# Nanobody mutants against a Deinococcus monooxygenase family protein

The target, an antibiotic biosynthesis monooxygenase family protein from Deinococcus: MYARVVMVMIRQGKTEGTVEIFQDALIPVLREQAGFRGARLLTDANSGKGLMITLWESEAQMRANEASGFFREQLARFAPVLSAPPSAEHYEVSVSV

The starting nanobody, numbered sequentially: QVQLQESGGGLVQAGGSLRLSCAASGRVANADGMAWFRQTPGKEREFVAAIIKSRGITLYADSVKGRLTISRGNAKNTVSLQMNVLKPDDTAVYYCAADHSTPSRLIFYWGQGTQVTVSS

Here is the predicted structure of the unmutated complex.
Amino acid sequence: MYARVVMVMIRQGKTEGTVEIFQDALIPVLREQAGFRGARLLTDANSGKGLMITLWESEAQMRANEASGFFREQLARFAPVLSAPPSAEHYEVSVSV
Amino acid sequence: QVQLQESGGGLVQAGGSLRLSCAASGRVANADGMAWFRQTPGKEREFVAAIIKSRGITLYADSVKGRLTISRGNAKNTVSLQMNVLKPDDTAVYYCAADHSTPSRLIFYWGQGTQVTVSS
């Protein structure tokens, strides 16, 4: 299982709006992506930092999702609520409970 | 090395027009997604527009819809921002952005910015 971890900086006062976009707009289209296994959104209202985590059945499916332009399209839809460009890193999930 | 170079900024009267251009090179020369952001002193950098070439999608901030248009530029690996009906509130440094994928991460690059000043 693989993860893409996106670090975002959320504009002041936009944490709730970001949660709503993630839940209502992003999750439904993620469920349609091959190999999608789950997602987490972590937020810290004090710093404005957020982590958008997507879980994938395989590394190949995660990379195909990224190469398709899907991820960049979804990231661009969040851009209005962000105060800085995001960063993204890829991890193998070594332990899951 | 500069990966993104903005041009076309300047001084314009309110209601006027400008066309910004961004040339991508090096690691971002064939970037699928390109975007414009802007920043005024003392404020957070603000999203303006994005184009995702593989998806055929353009996206805009609400504050600029109907006035600003992002498109592919005339030259290879360029994007343009056509800016019409400019307002004093559009005064900012405009930055181009693109990303490059590595096996372990996405790396975002920014240009140096171009100043747009809209006088009343």
């Amino acid at each position: 299982m693989y993860a893409r971890v996106v670090m975002v900086m959320i504009r002041q006062g936009k944490t709730e709006g970001t949660v709503e976009i993630f839940q209502d707009a992003l999750i439904p289209v993620l469920r349609e992506q091959a190999g999608f296994r789950g997602a987490r959104l972590l937020t810290d209202a004090n710093s404005g930092k957020g982590l958008m985590i997507t879980l994938w059945e395989s590394e190949a499916q995660m990379r195909a999702n990224e190469a398709s332009g899907f991820f960049r399209e979804q990231l661009a839809r969040f851009a209005p609520v962000l105060s800085a460009p995001p960063s993204a890193e890829h991890y193998e999930v070594s332990v899951s409970v | 090395q500069v990966q993104l170079q903005e041009s076309g900024g300047g001084l314009v009267q309110a209601g006027g027009s400008l066309r910004l251009s961004c040339a991508a090179s090096g690691r971002v020369a064939n970037a699928d997604g390109m975007a414009w952001f802007r920043q005024t002193p003392g404020k957070e950098r603000e999203f303006v527009a994005a184009i995702i070439k593989s998806r055929g999608i353009t996206l805009y901030a609400d504050s600029v819809k109907g006035r600003l248009t992002i498109s592919r530029g005339n030259a290879k690996n360029t994007v343009s921002l056509q800016m019409n009906v400019l307002k004093p509130d559009d005064t900012a440094v405009y930055y181009c952005a693109a990303d490059h994928s590595t096996p372990s991460r996405l790396i975002f690059y920014w240009g140096q910015g171009t100043q747009v000043t809209v006088s009343s």

All structures here, and all verdicts on whether a swap strengthens, weakens or maintains binding, are computed rather than measured.

## 1. What do G33A in CDR1, L59F in CDR2 and R105G in CDR3 do to the starting nanobody?

Prediction: The mutant ranks higher and becomes the parent, the best design so far. Ala33's methyl group rests against target Arg72, which glycine only grazed. Phe59 keeps leucine's contacts with target Ala76 and Arg77 and also reaches Glu73. Gly105 gives up a salt bridge to target Glu89, a cost that fuller packing may outweigh.

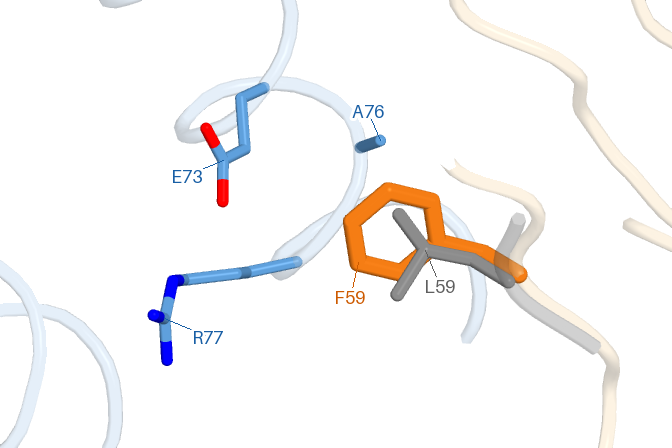
L59F beside target Glu73, Ala76 and Arg77, with the old side chain gray, the new one orange and the target blue. Only one of the repeated predictions is pictured each time, with dashes for its possible hydrogen bonds; the text goes by what most predictions agree on, which may be fewer bonds.

## 2. How does CDR3 take T102V and G105S?

Prediction: A large loss, and the parent stays. Thr102 only brushed target His90, and Gly105 lay lightly against Glu66 and the Ala88–His90 strand. The mutant has no reliable pose, and those faint contacts do not explain why.

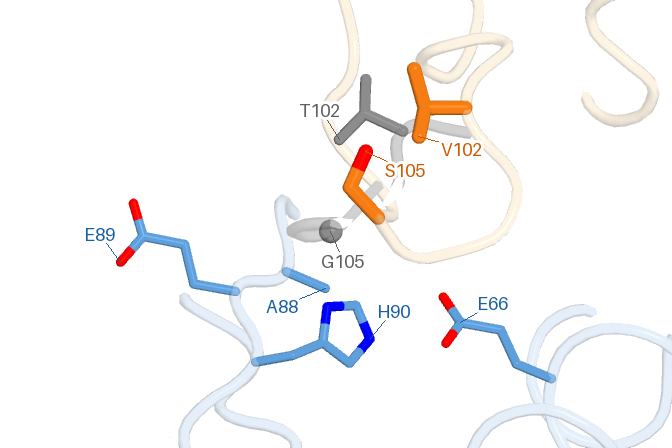
G105S and T102V near target Glu66, Ala88, Glu89 and His90.

## 3. What follows from D32I in CDR1 and D99N in CDR3?

Prediction: This mutant ranks lower and is dropped. Both aspartates lay against target Arg72, with Asp99 forming a salt bridge, whereas the neutral replacements hardly reach it. New packing appears elsewhere, but the result suggests that Arg72 favors a negatively charged partner.

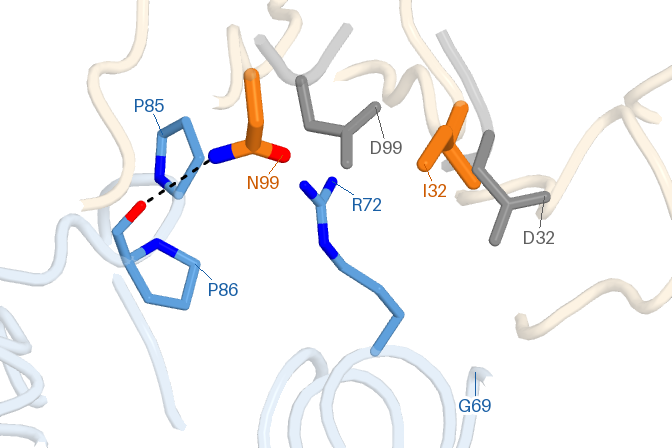
D99N and D32I with target Gly69, Arg72, Pro85 and Pro86.

## 4. What about A33Y in CDR1 with I52H in CDR2?

Prediction: The pair ranks far below the parent and is discarded. Ala33 and Ile52 both nestled against target Arg72. Rings may crowd that helix residue, though the mutant's placement is too uncertain to tell.

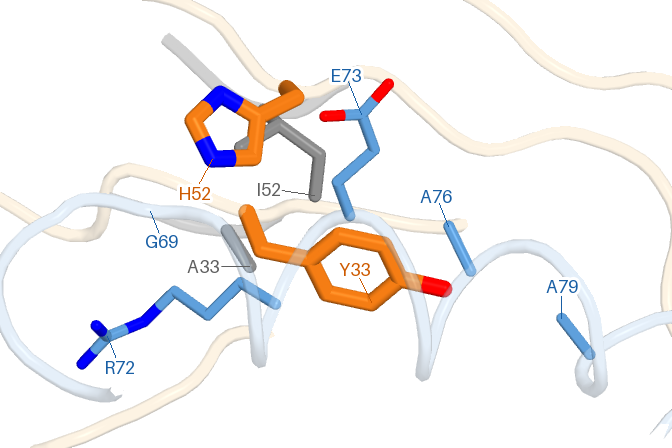
I52H and A33Y with target Gly69, Arg72, Glu73, Ala76 and Ala79.

## 5. Where do F59N in CDR2 and D99P in CDR3 lead?

Prediction: To a large loss, leaving the parent in place. No dependable pose emerges. Asparagine lacks the broad ring that covered target Glu73, Ala76 and Arg77, while proline cannot form Asp99's salt bridge to target Arg72. Either could be responsible.

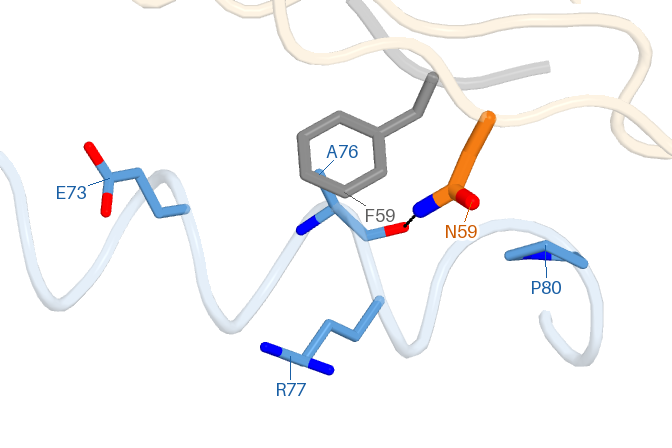
F59N beside target Glu73, Ala76, Arg77 and Pro80.

## 6. How do I52N in CDR2 and P103W in CDR3 fare?

Prediction: They rank much lower and are set aside, with no convincing pose. Asn52 puts a polar amide where isoleucine met target Arg72. Pro103 hydrogen-bonded through its backbone to target Arg63 and His90, an arrangement that bulky tryptophan might disturb.

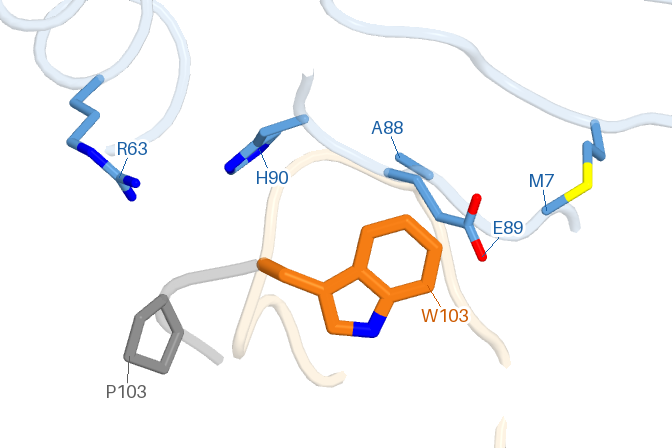
P103W overlaid on the parent's pose, with target Met7, Arg63, Ala88, Glu89 and His90.

## 7. What happens with I52F in CDR2 plus P103V and G105N in CDR3?

Prediction: The loss is large, so the parent remains. Phenylalanine keeps position 52 hydrophobic but may fit poorly beside target Arg72. The other swaps could reshape the loop where it meets target His90. Without a trustworthy pose, the cause stays open.

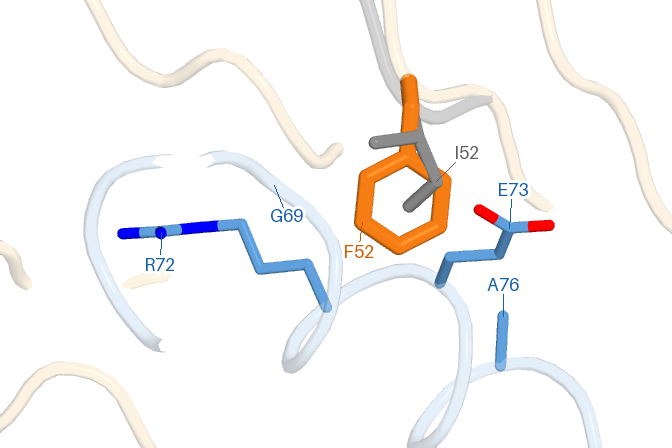
I52F overlaid on the parent's pose, with target Gly69, Arg72, Glu73 and Ala76.

## 8. What is the effect of I57T in CDR2 and L106I in CDR3?

Prediction: A gain, making this mutant the parent. Thr57 still rests against target Glu73, and its hydroxyl adds a hydrogen bond that isoleucine could not make. Ile106 retains the backbone pairing with target Ala88 and now touches Glu66 and Phe71. Framework Arg45 also gains a backbone hydrogen bond to target Arg11. Either swap may contribute.

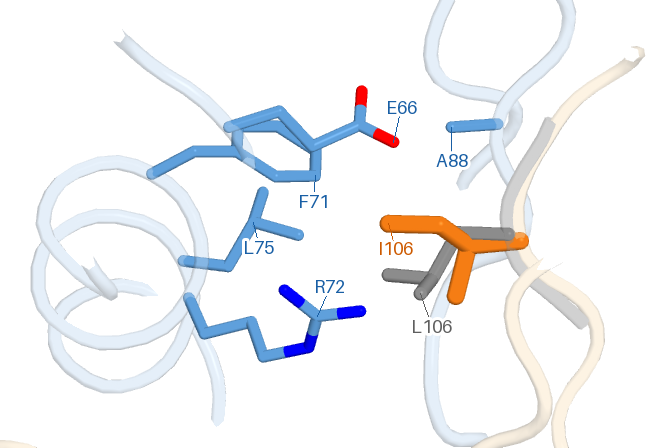
L106I among target Glu66, Phe71, Arg72, Leu75 and Ala88.

## 9. How do D32W in CDR1 and G105Q in CDR3 compare?

Prediction: They rank far lower and are not kept. Trp32 replaces a small acid beside target Arg72 with a large ring, and Gln105 adds a side chain where glycine skimmed the target strand. Crowding or lost charge is plausible, but the mutant cannot be placed with confidence.

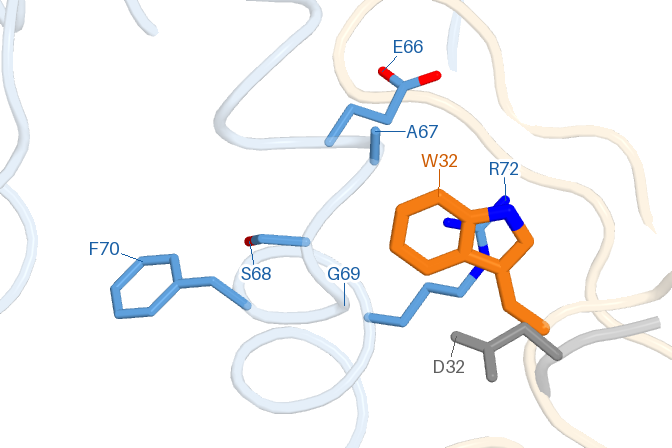
D32W overlaid on the parent's pose, with target Glu66 through Phe70 and Arg72.

## 10. What if G105R and I106L restore the original CDR3?

Prediction: The ranking is essentially unchanged, and the parent is retained. Arg105 leans on target Glu89 without its earlier salt bridge. Leu106 keeps the backbone bond to target Ala88 but loses contact with Glu66 and Phe71. These effects may offset each other, and position 105 evidently can hold a long side chain.

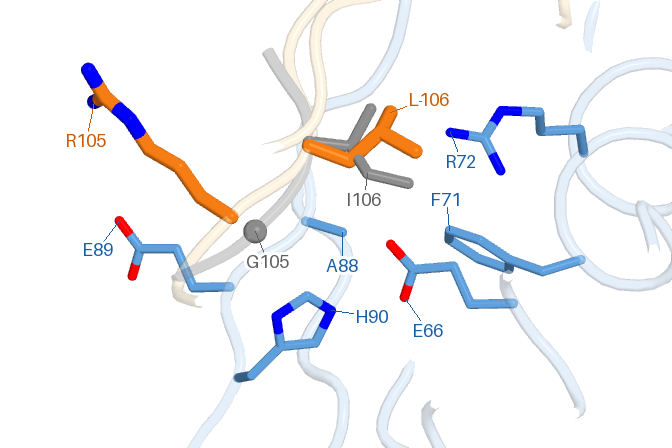
I106L and G105R with target Glu66, Phe71, Arg72 and Ala88 through His90.

## 11. What comes of S101G and G105T in CDR3?

Prediction: A large loss, so neither swap is adopted. Glycine removes the Ser101 hydroxyl, a likely source of its hydrogen bond to target Arg72. Branched Thr105 may constrain the loop beside the target strand. The pose is too uncertain to check either idea.

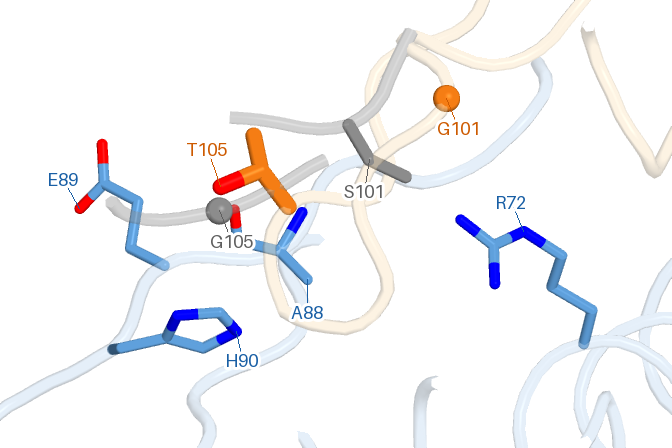
G105T and S101G overlaid on the parent's pose, with target Arg72 and Ala88 through His90.

## 12. How does CDR3 respond to P103K and F108V?

Prediction: The mutant ranks far higher and takes over as parent. Lys103 preserves proline's backbone hydrogen bonds to target Arg63 and His90. The smaller Val108 stays against target Pro85 and trades Pro86 for Ser87. Ser101 gains a hydrogen bond to target Glu66, and Gly105 a backbone bond to His90, although the Asp32 and Arg45 contacts fade. Together the swaps may let the loop settle better along the strand.

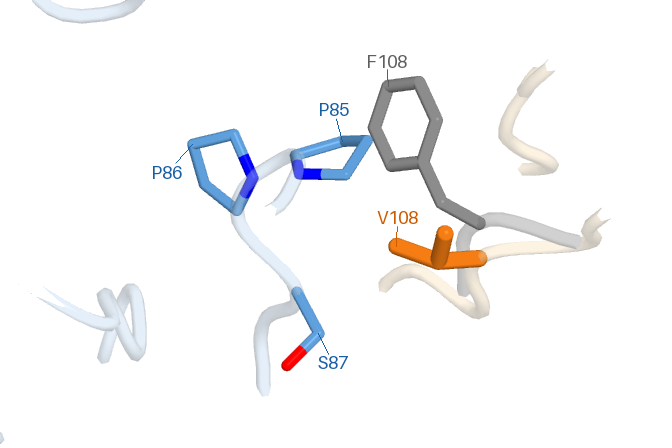
F108V beside target Pro85, Pro86 and Ser87.

## 13. What do R55K in CDR2 and S101P and V108D in CDR3 bring?

Prediction: A large loss with no credible pose, so the parent stands. Lys55 keeps the charge but perhaps not the geometry of arginine's salt bridge to target Glu73. Pro101 lacks serine's means of bonding to target Glu66 and Arg72, and Asp108 brings charge to nonpolar target Pro85.

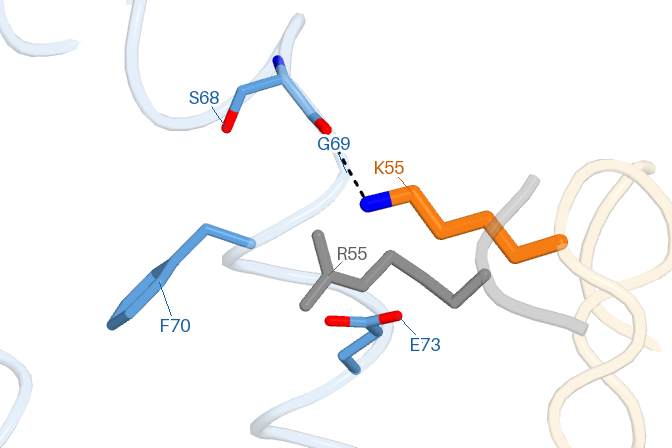
R55K near target Ser68, Gly69, Phe70 and Glu73.

## 14. Where does R55Y in CDR2 with G105S in CDR3 rank?

Prediction: Lower than the parent, which is kept. Tyr55 still meets target Gly69 and Glu73 and adds Phe70, but forfeits the salt bridge. Ser105 lacks glycine's backbone bond to target His90. Extra packing apparently does not repay these lost polar contacts.

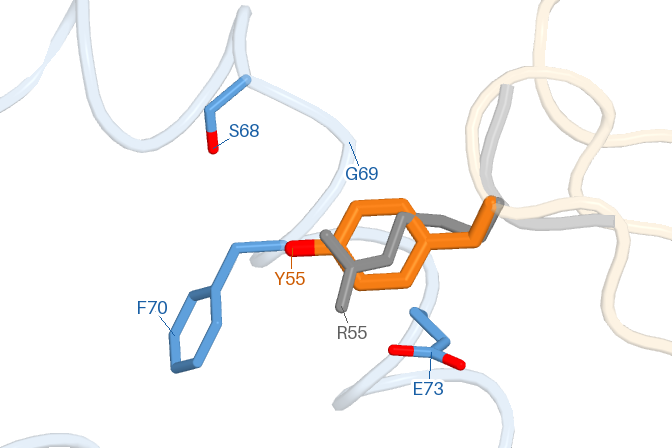
R55Y near target Ser68, Gly69, Phe70 and Glu73.

## 15. What results from I52N in CDR2 and I106K in CDR3?

Prediction: The mutant ranks far lower and is dropped, its pose unresolved. Ile52 lay against target Arg72 and Glu73, and Ile106 against Glu66, Phe71 and Ala88. An amide and a charged chain probably suit these spots less well, though Asn52 also featured in an earlier large loss and may suffice alone.

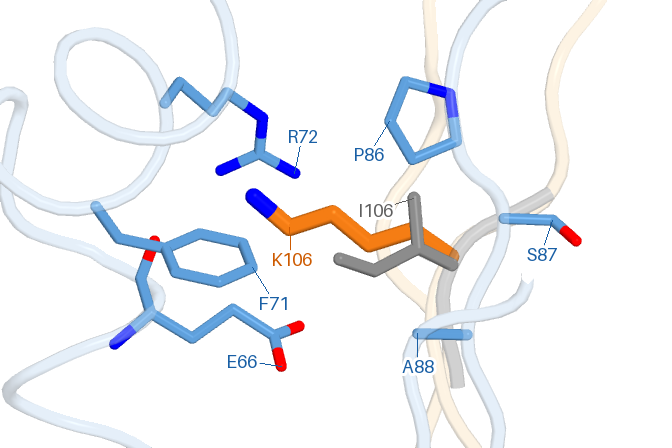
I106K overlaid on the parent's pose, with target Glu66, Phe71, Arg72 and Pro86 through Ala88.

## 16. What do S54T in CDR2 and S101R in CDR3 change?

Prediction: They bring a loss, and the parent holds. Ser54 only grazed target Gly69, and Thr54 makes no lasting contact. Arg101 lies against target Glu66 and Ala67, but gives up serine's hydrogen bonds and puts positive charge near target Arg72, where repulsion is likely. Gly105's bond to target His90 also disappears.

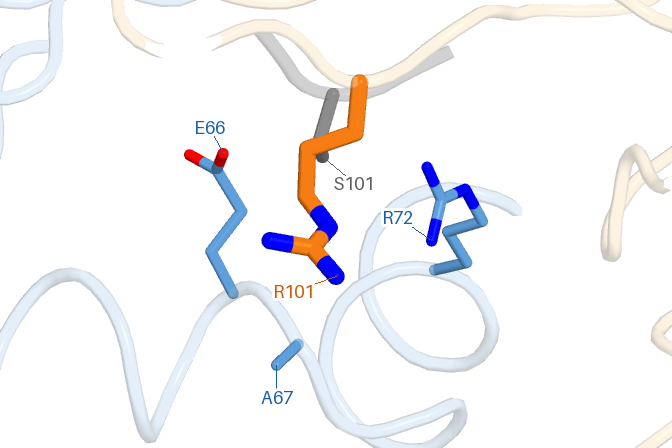
S101R with target Glu66, Ala67 and Arg72.

## Which design ranks highest overall?

Mutant 12 ranks far above the start and has a confidently modelled interface. It carries G33A, I57T, L59F, P103K, R105G, L106I and F108V.

Its sequence: QVQLQESGGGLVQAGGSLRLSCAASGRVANADAMAWFRQTPGKEREFVAAIIKSRGTTFYADSVKGRLTISRGNAKNTVSLQMNVLKPDDTAVYYCAADHSTKSGIIVYWGQGTQVTVSS

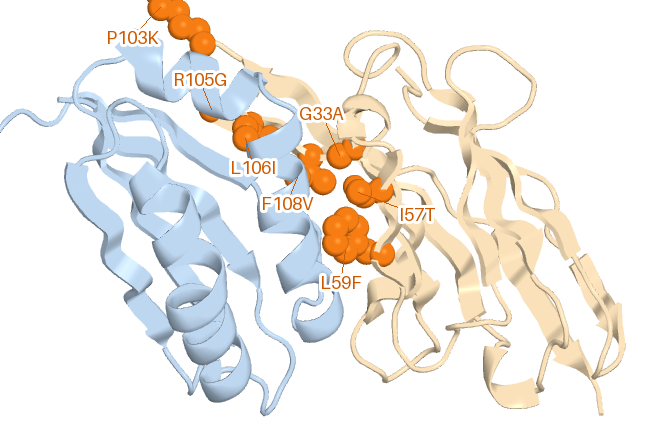
The final complex, with the target pale blue, the nanobody pale orange and the changed side chains as orange spheres.

## What does this target want from a binder?

Along the target's helix, the predictions favor charge pairing surrounded by close packing. Target Arg72 suits an acid at binder position 99, a small hydrogen-bonding serine at 101, and aliphatic neighbors in Ala33 and Ile52. Target Glu73 suits Arg55's positive charge and Thr57's hydroxyl, with aromatic Phe59 extending over target Ala76 and Arg77.

Along the target's strand, they favor backbone hydrogen bonds from binder positions 103–106 to Ala88 and His90. Lysine works at 103, glycine or arginine at 105, and compact hydrophobic side chains at 106 and 108. Framework Phe37, Phe47 and Trp110 cover the neighboring target patch from Ala79 to Pro85.

The predictions discourage breaking the salt bridges at binder positions 55 and 99, adding positive charge near target Arg72, replacing Ile52, placing large rings at 32 or 33, charging 106 or 108, and using neutral polar residues at 105. Every swap was tested alongside others, so these preferences remain inferences.